# Reading a minibinder's interface with a CYTH domain protein

The target, a CYTH domain-containing protein from Corynebacterium kutscheri: MDTNMQNQITTAVEHEIKLTVTKDTVIPDLTEISYCTQQLEPTIHHLSAHYYDTADLSLTRAKITLRKRTGGKDDGWHIKLPHKLNRLELHHRIINGEKDIPATLLKQVDHITKGAKLLAIAQINNERHETLLADANGDILAEFCDDHVTASCFLPHGSDSTWREWELETTNTALKQDIAVQLLDSATKILTQTGAQPAQSPSKLLRALGDSYQYVISQQNN

The starting minibinder, 66 residues long: MEDFSEPEREILEIAEELVEFFGFSSEPFTAEIENPYGQRVIITFLPDGSYEIYLYDENGRSYRIR

Structure prediction before any mutation:
Amino acid sequence: MDTNMQNQITTAVEHEIKLTVTKDTVIPDLTEISYCTQQLEPTIHHLSAHYYDTADLSLTRAKITLRKRTGGKDDGWHIKLPHKLNRLELHHRIINGEKDIPATLLKQVDHITKGAKLLAIAQINNERHETLLADANGDILAEFCDDHVTASCFLPHGSDSTWREWELETTNTALKQDIAVQLLDSATKILTQTGAQPAQSPSKLLRALGDSYQYVISQQNN
Amino acid sequence: MEDFSEPEREILEIAEELVEFFGFSSEPFTAEIENPYGQRVIITFLPDGSYEIYLYDENGRSYRIR
């Protein structure tokens, strides 16, 4: 019997969890998470992102995000878009032209924006406290992020907002050891015991836009 | 002839299309394609004008394609 091509096809895999917490929520002992016997000293990142779209949110309505991010490991221009059943992400490093959206990225969305001007629609600043979680051998199995977010929405009826959320993502090492599912299940139990709740919004951008999103898209129906 | 599954071949084909579209760019950037099965292809366009393509299976095992 052939260990055929079919054995290489698996179902979709979750790599992370996202939880909303309050400003007063205390981070539990992360070494109680299965396999994670050590935690490293936190690293603080001051991330800033500007999100761009047309005034009628043509990119967001198409499930496309375009942002410029600074202050982290992946600084630059990022565009995320659907491609059939796949997700495509393009990352263009900043080359000393900070406010200009790269032409290569603009070409990817010209058929959606149809020449409409791209404007900054939100700014999201995130003070990210990142803690790496390791096993007894020092191998990094997960990244825990305690995000303190401040956002401004530049759309009509937009407002400023602040919130705190936790993210935990398993590393390729945890996947290779076939422990990622058990790690995520354990992390979910440990983290939610603090009162943390599953994040309501699929992204920081959508949370930052809030009621302005509905207001803007309702104007399109008129 | 690599022995990749049909979903893996699909995202590799998309990666080849992206290379043809961007292959003469002088700007360094990356492109990532992820399918619903957690399989990923990452293209890295290097500052010297060359590029690399890696496929990652759903368990994180990597395969150098280019």

## The site

Every structure and binding outcome here was computed, not measured. The binder's first strand paired with a target strand through backbone hydrogen bonds to target Arg87, Glu89 and His91. From the binder's first helix, Ile14 rested on target His83, Leu18 on target Leu88, and Phe22 on target Leu90, Thr104 and Gln108.

Each variant added binder mutations to the best design so far and was compared with it. Only improvements were carried forward.

## The paired strands and nearby loops

Methionine in place of Ile11, arginine in place of Glu32 and aspartate in place of Glu34 were together predicted to be neutral for binding. Binder Arg32 turned a like-charge pairing with target Glu89 into a salt bridge, and binder Glu10 gained another with target Lys84. These attractive contacts did not explain the lack of progress.

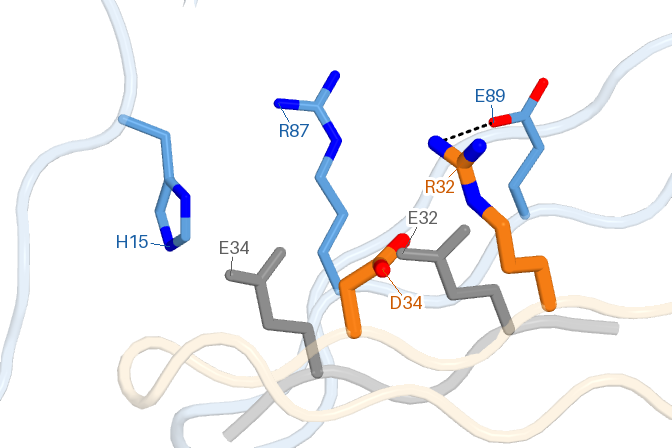
Arginine in place of Glu32 and aspartate in place of Glu34 near target Arg87 and Glu89, with old side chains gray, new ones orange and target residues blue. Dashes in these pictures mark polar contacts in a single prediction; the description keeps to bonds found in a majority of the models.

For predicted binding, tyrosine in place of Pro28 with threonine in place of Glu34 was beneficial, and both were kept. Binder Thr34 preserved the backbone bond to target Arg87, while binder Glu27 traded packing on target Ile95 for a hydrogen bond to target Thr104. Threonine suits strands and losing proline frees the backbone, so either mutation might have helped.

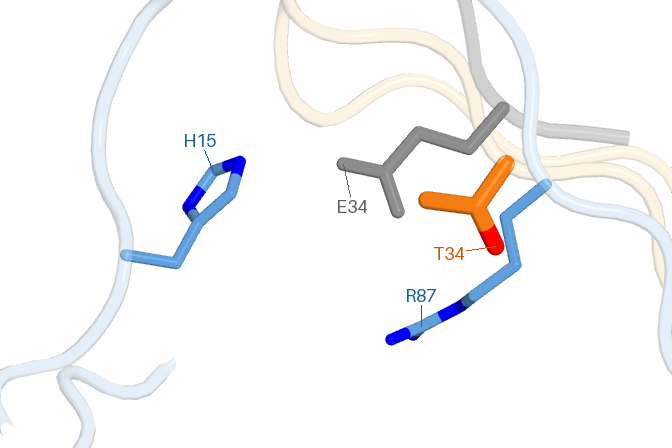
Threonine in place of Glu34, with target His15 and Arg87.

Aspartate in place of Phe24 and serine in place of Ile33 made no real difference to modelled complex formation. Binder Ser33 hydrogen-bonded to target Asn86, and binder Glu17 formed a salt bridge with target Lys84. Neither side chain at binder position 24 made lasting contact, so any offsetting cost was probably indirect.

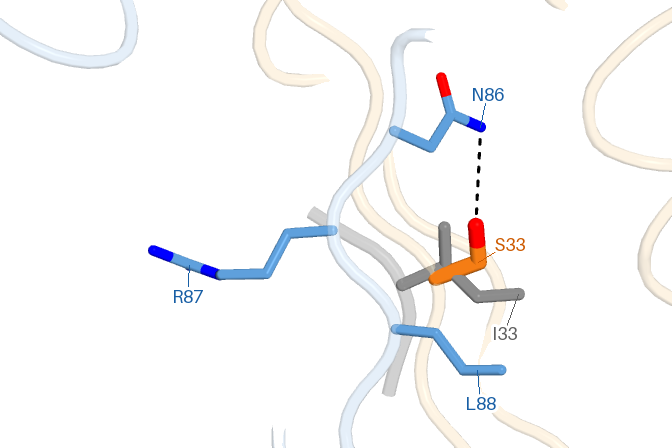
Serine in place of Ile33, with target Asn86, Arg87 and Leu88.

Aspartate in place of Tyr28, threonine in place of Ile33 and glycine in place of Thr34 were predicted to be strongly detrimental. The binder shifted, and its residue 34 bonded to target Asn86 instead of target Arg87. Flexible glycine may have loosened the strand, outweighing new contacts elsewhere.

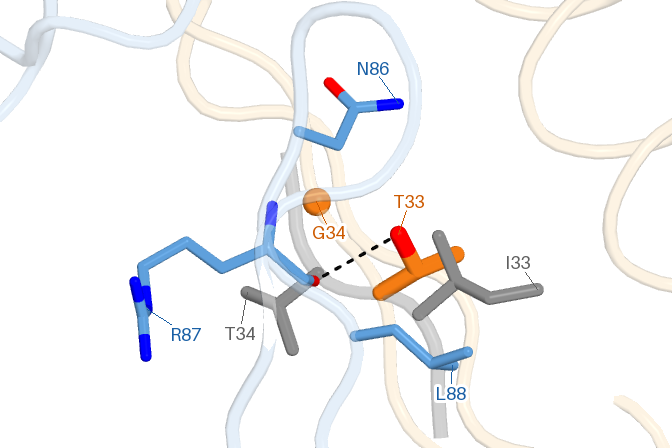
Threonine in place of Ile33 and glycine in place of Thr34, with target Asn86, Arg87 and Leu88.

For computed binding, threonine in place of Glu32 with glutamate in place of Tyr37 was inconsequential. Threonine removed the like charge beside target Glu89, but glutamate lost the tyrosine's hydrogen bonds to the backbone of target Gln8 and Ile9. The effects may have cancelled, or both may have been small.

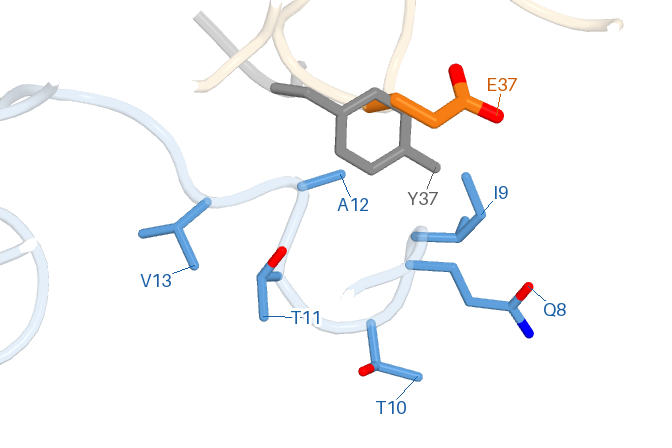
Glutamate in place of Tyr37, with target Gln8 through Val13.

Isoleucine in place of Glu32, serine in place of Ile33 and lysine in place of Asn59 brought a predicted gain, and all were kept. Binder Ile32 held the backbone bond to target Glu89 without charge repulsion, and binder Ser33 bonded to target Asn86. Binder Ile14 moved from target His83 to target Lys84, which also paired with binder Glu17, while binder Lys59 only grazed target Lys176. The same serine had appeared in a neutral variant, so its accompanying mutations probably mattered.

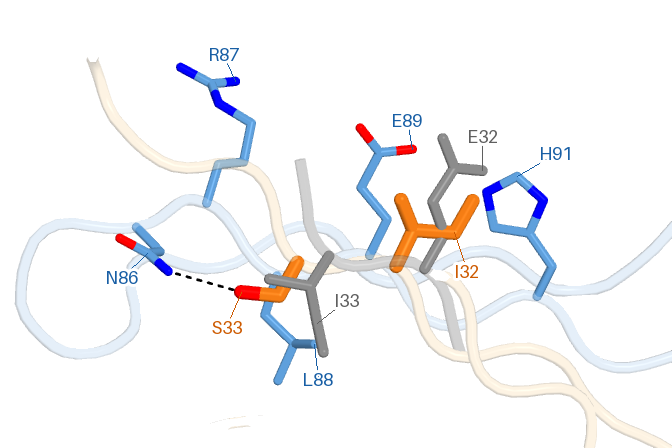
Isoleucine in place of Glu32 and serine in place of Ile33, with target Asn86 and Glu89.

Threonine in place of Ser33, phenylalanine in place of Tyr37 and glutamine in place of Glu58 were predicted to weaken binding greatly. Binder Phe37 packed against target Ile9, and binder Gln58 remained peripheral. Binder Thr33, despite retaining a hydroxyl, lost the bond to target Asn86, a plausible contributor.

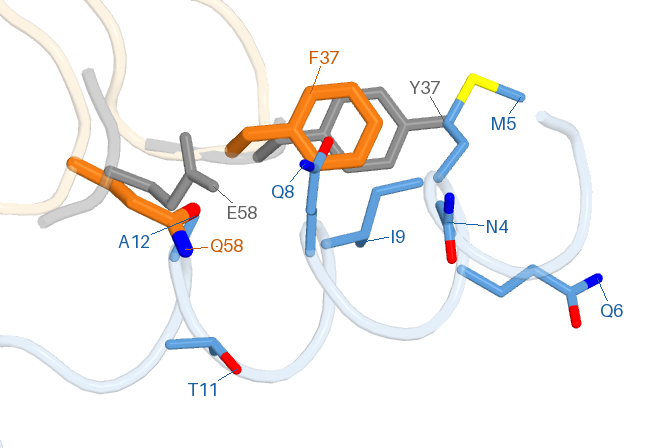
Phenylalanine in place of Tyr37 and glutamine in place of Glu58, with target Ile9, Thr11 and Ala12.

## The helix face

For modelled binding, leucine in place of Glu17 with leucine in place of Phe29 was harmful. Uncharged binder Leu17 could not keep the salt bridge to target Lys84, and binder Leu29 touched target His92 but no longer target Thr104. The pose shifted and the helix lost packing, suggesting that the salt bridge had helped position it.

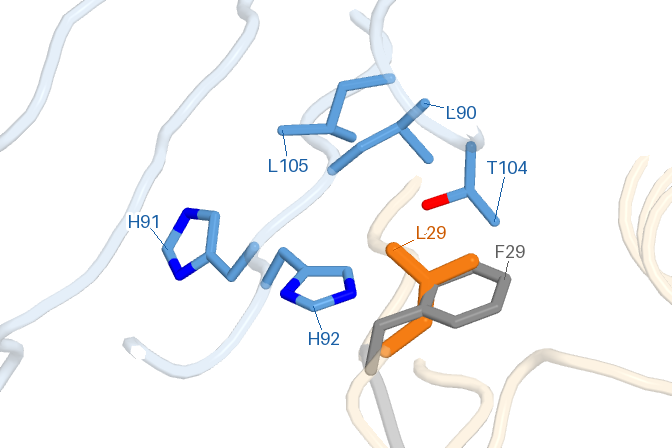
Leucine in place of Phe29, with target His92 and Thr104.

Methionine in place of Ile14 and glutamate in place of Phe22 produced a large predicted loss. The binder shifted, its Met14 left target Lys84, and its Glu22 lost the ring's packing against target Leu90 and Thr104. A carboxylate was probably a poor cover for that partly nonpolar patch.

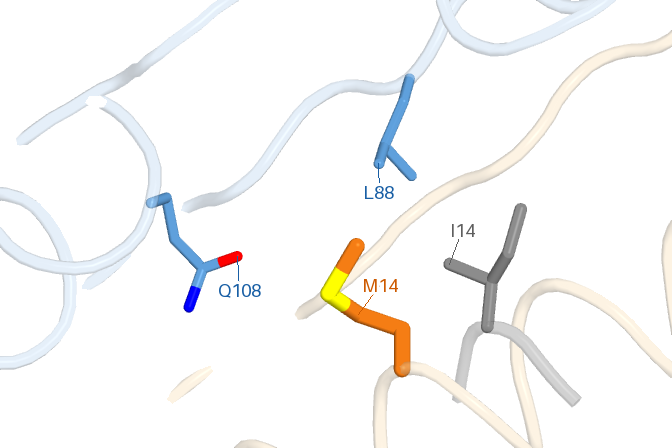
Methionine in place of Ile14, with target Leu88 and Gln108 and the old binder laid onto the new pose.

Serine in place of Ile14 and glutamate in place of Lys59 were predicted to be highly detrimental. Small, polar binder Ser14 gave up packing on target Lys84, whose long side chain offers a nonpolar surface. Binder Glu59 formed no salt bridge with nearby target Lys176 that might have compensated.

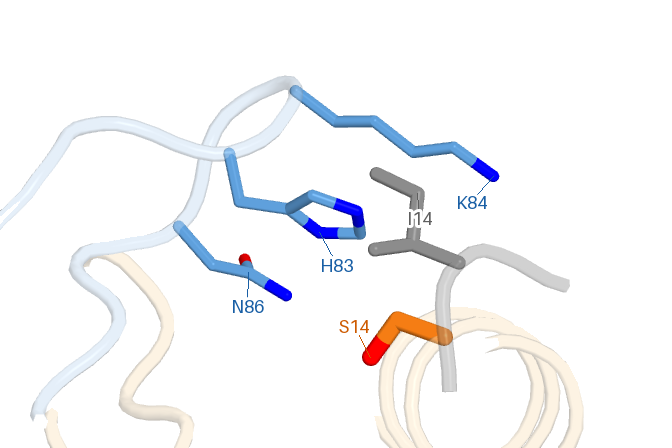
Serine in place of Ile14, with target His83, Lys84 and Asn86.

For expected binding, arginine in place of Phe22 with glutamine in place of Glu58 was very harmful. Binder Gln58 gained contact with target Ile9, but binder Arg22 abandoned target Leu90 and Thr104. Both charges had now fared badly there, suggesting a need for hydrophobic bulk, although neither was tested alone.

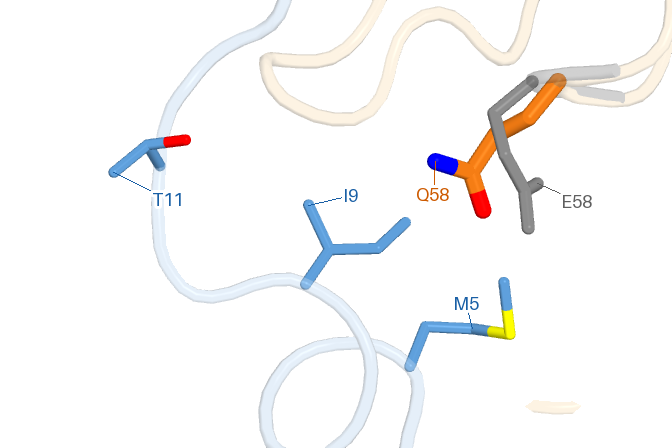
Glutamine in place of Glu58, with target Met5, Ile9 and Thr11.

## The strand's side chains and the loop before it

Valine in place of Ala31 and asparagine in place of Lys59 led to a large loss in modelled complex formation. Both positions touched the target only lightly before and after, yet the pose moved and binder Phe22 lost target Thr104. Branched valine may have crowded a space suited to alanine.

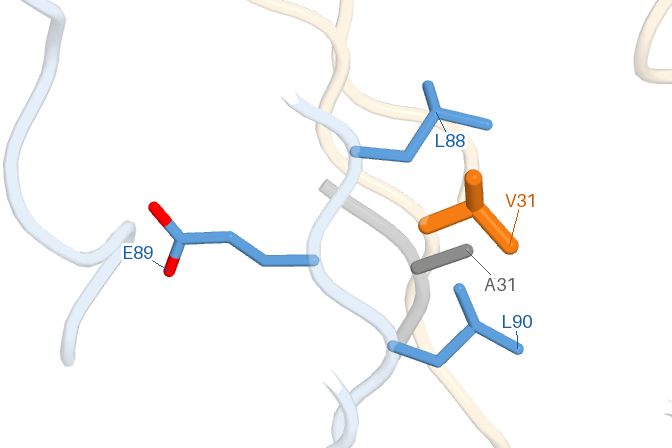
Valine in place of Ala31, with target Leu88, Glu89 and Leu90.

Isoleucine in place of Ala31, serine in place of Thr34 and tyrosine in place of Glu58 were predicted to impair binding severely. Binder Ile31 reached target Leu90 and binder Ser34 kept its backbone bond, but binder Ser33 lost its bond to target Asn86. Extra bulk may again have disturbed the fit, or serine may have supported the strand less well than threonine.

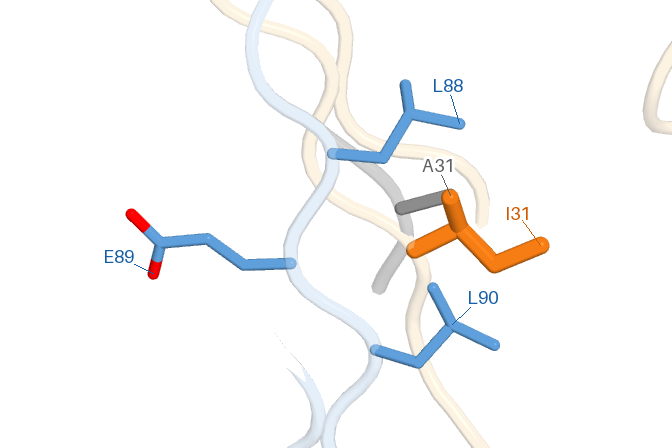
Isoleucine in place of Ala31, with target Leu88, Glu89 and Leu90.

For computed binding, threonine in place of Tyr28 with asparagine in place of Thr34 was very damaging. Binder Asn34 kept the backbone pairing and added a hydrogen bond to target Glu89, while binder Ile14 slipped from target Lys84 to target His83. The contacts explained little, though asparagine's weaker preference for strands might have contributed.

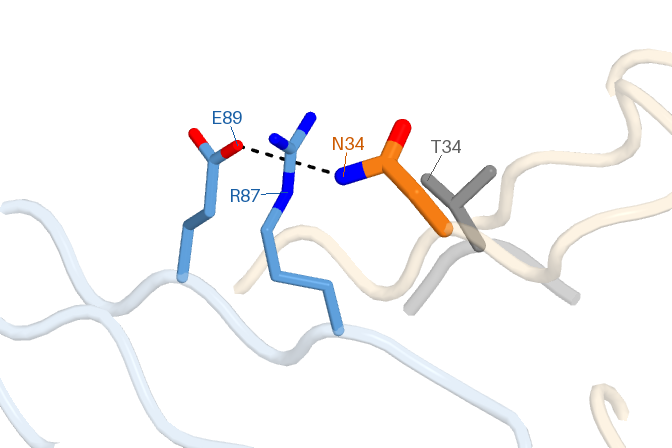
Asparagine in place of Thr34, with target Arg87 and Glu89.

Leucine in place of Phe29 and isoleucine in place of Gln39 yielded a predicted gain, and both were kept. Binder Leu29 still rested on target His92, and binder Ile39 made no lasting target contact. Binder Glu27 lost its hydrogen bonds to the target, but binder Tyr28 now lay against target Arg93 and Ile95 and paired with that arginine's backbone, plausibly extending the strand pairing. The same leucine had accompanied a loss when binder Glu17 was replaced, so it could not take the credit alone.

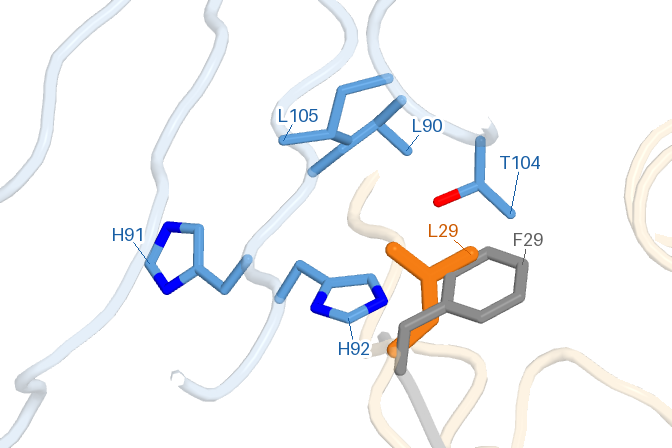
Leucine in place of Phe29, with target Leu90, His92 and Thr104.

Leucine in place of Phe21, serine in place of Thr30 and leucine in place of Ile32 were predicted to be strongly detrimental. The binder could not be placed reliably, so no new contacts could be read. Binder Thr30 and Ile32 had paired with target His91 and Glu89, and removing both beta-branched side chains may have destabilized the strand.

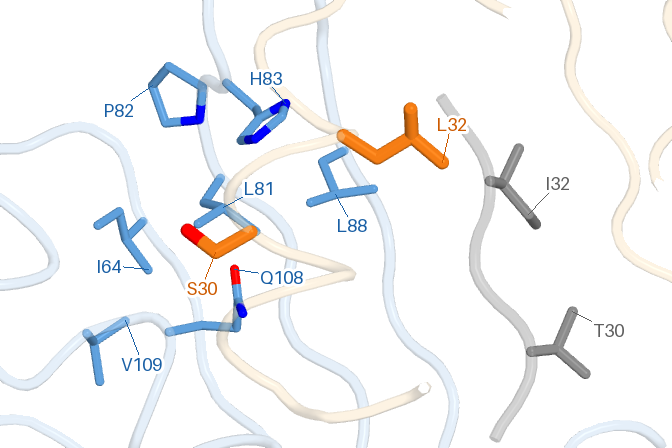
Leucine in place of Ile32 and serine in place of Thr30, laid onto the earlier design's pose, with target His83, Leu88 and Gln108.

## The whole interface

The best design overall was predicted to bind far better than the start. It carried the new residues Tyr28, Leu29, Ile32, Ser33, Thr34, Ile39 and Lys59.

Its sequence: MEDFSEPEREILEIAEELVEFFGFSSEYLTAISTNPYGIRVIITFLPDGSYEIYLYDEKGRSYRIR

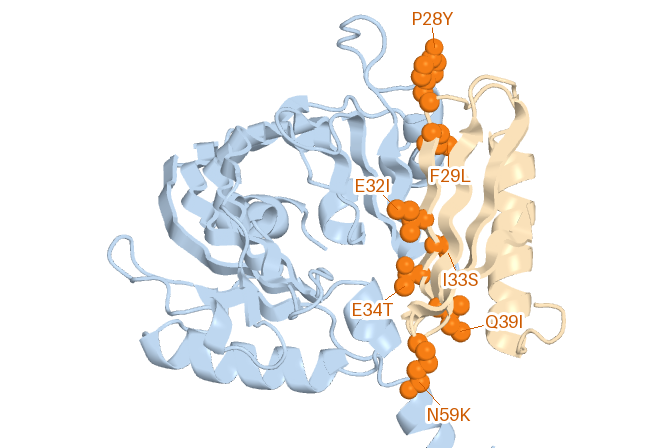
The final complex, with the target pale blue, the binder pale orange and side chains that differ from the start as orange spheres.

Because mutations always came in groups, preferences at single positions remained inferences. The predictions favored a binder strand with beta-branched Thr30, Ile32 and Thr34 pairing with target His91, Glu89 and Arg87. Around these, they favored binder Tyr28 against target Arg93, a hydrophobic binder residue 29 on target His92, a small binder Ala31, and the hydroxyl of binder Ser33 at target Asn86.

On the binder's helix, they favored hydrophobic Ile14 and acidic Glu17 at target Lys84, with nonpolar Leu18 and Phe22 covering target Leu88 and Leu90. They argued against binders with a charge at position 22, a small polar residue at 14, added bulk at 31, threonine at 33, or glycine, serine or asparagine at 34.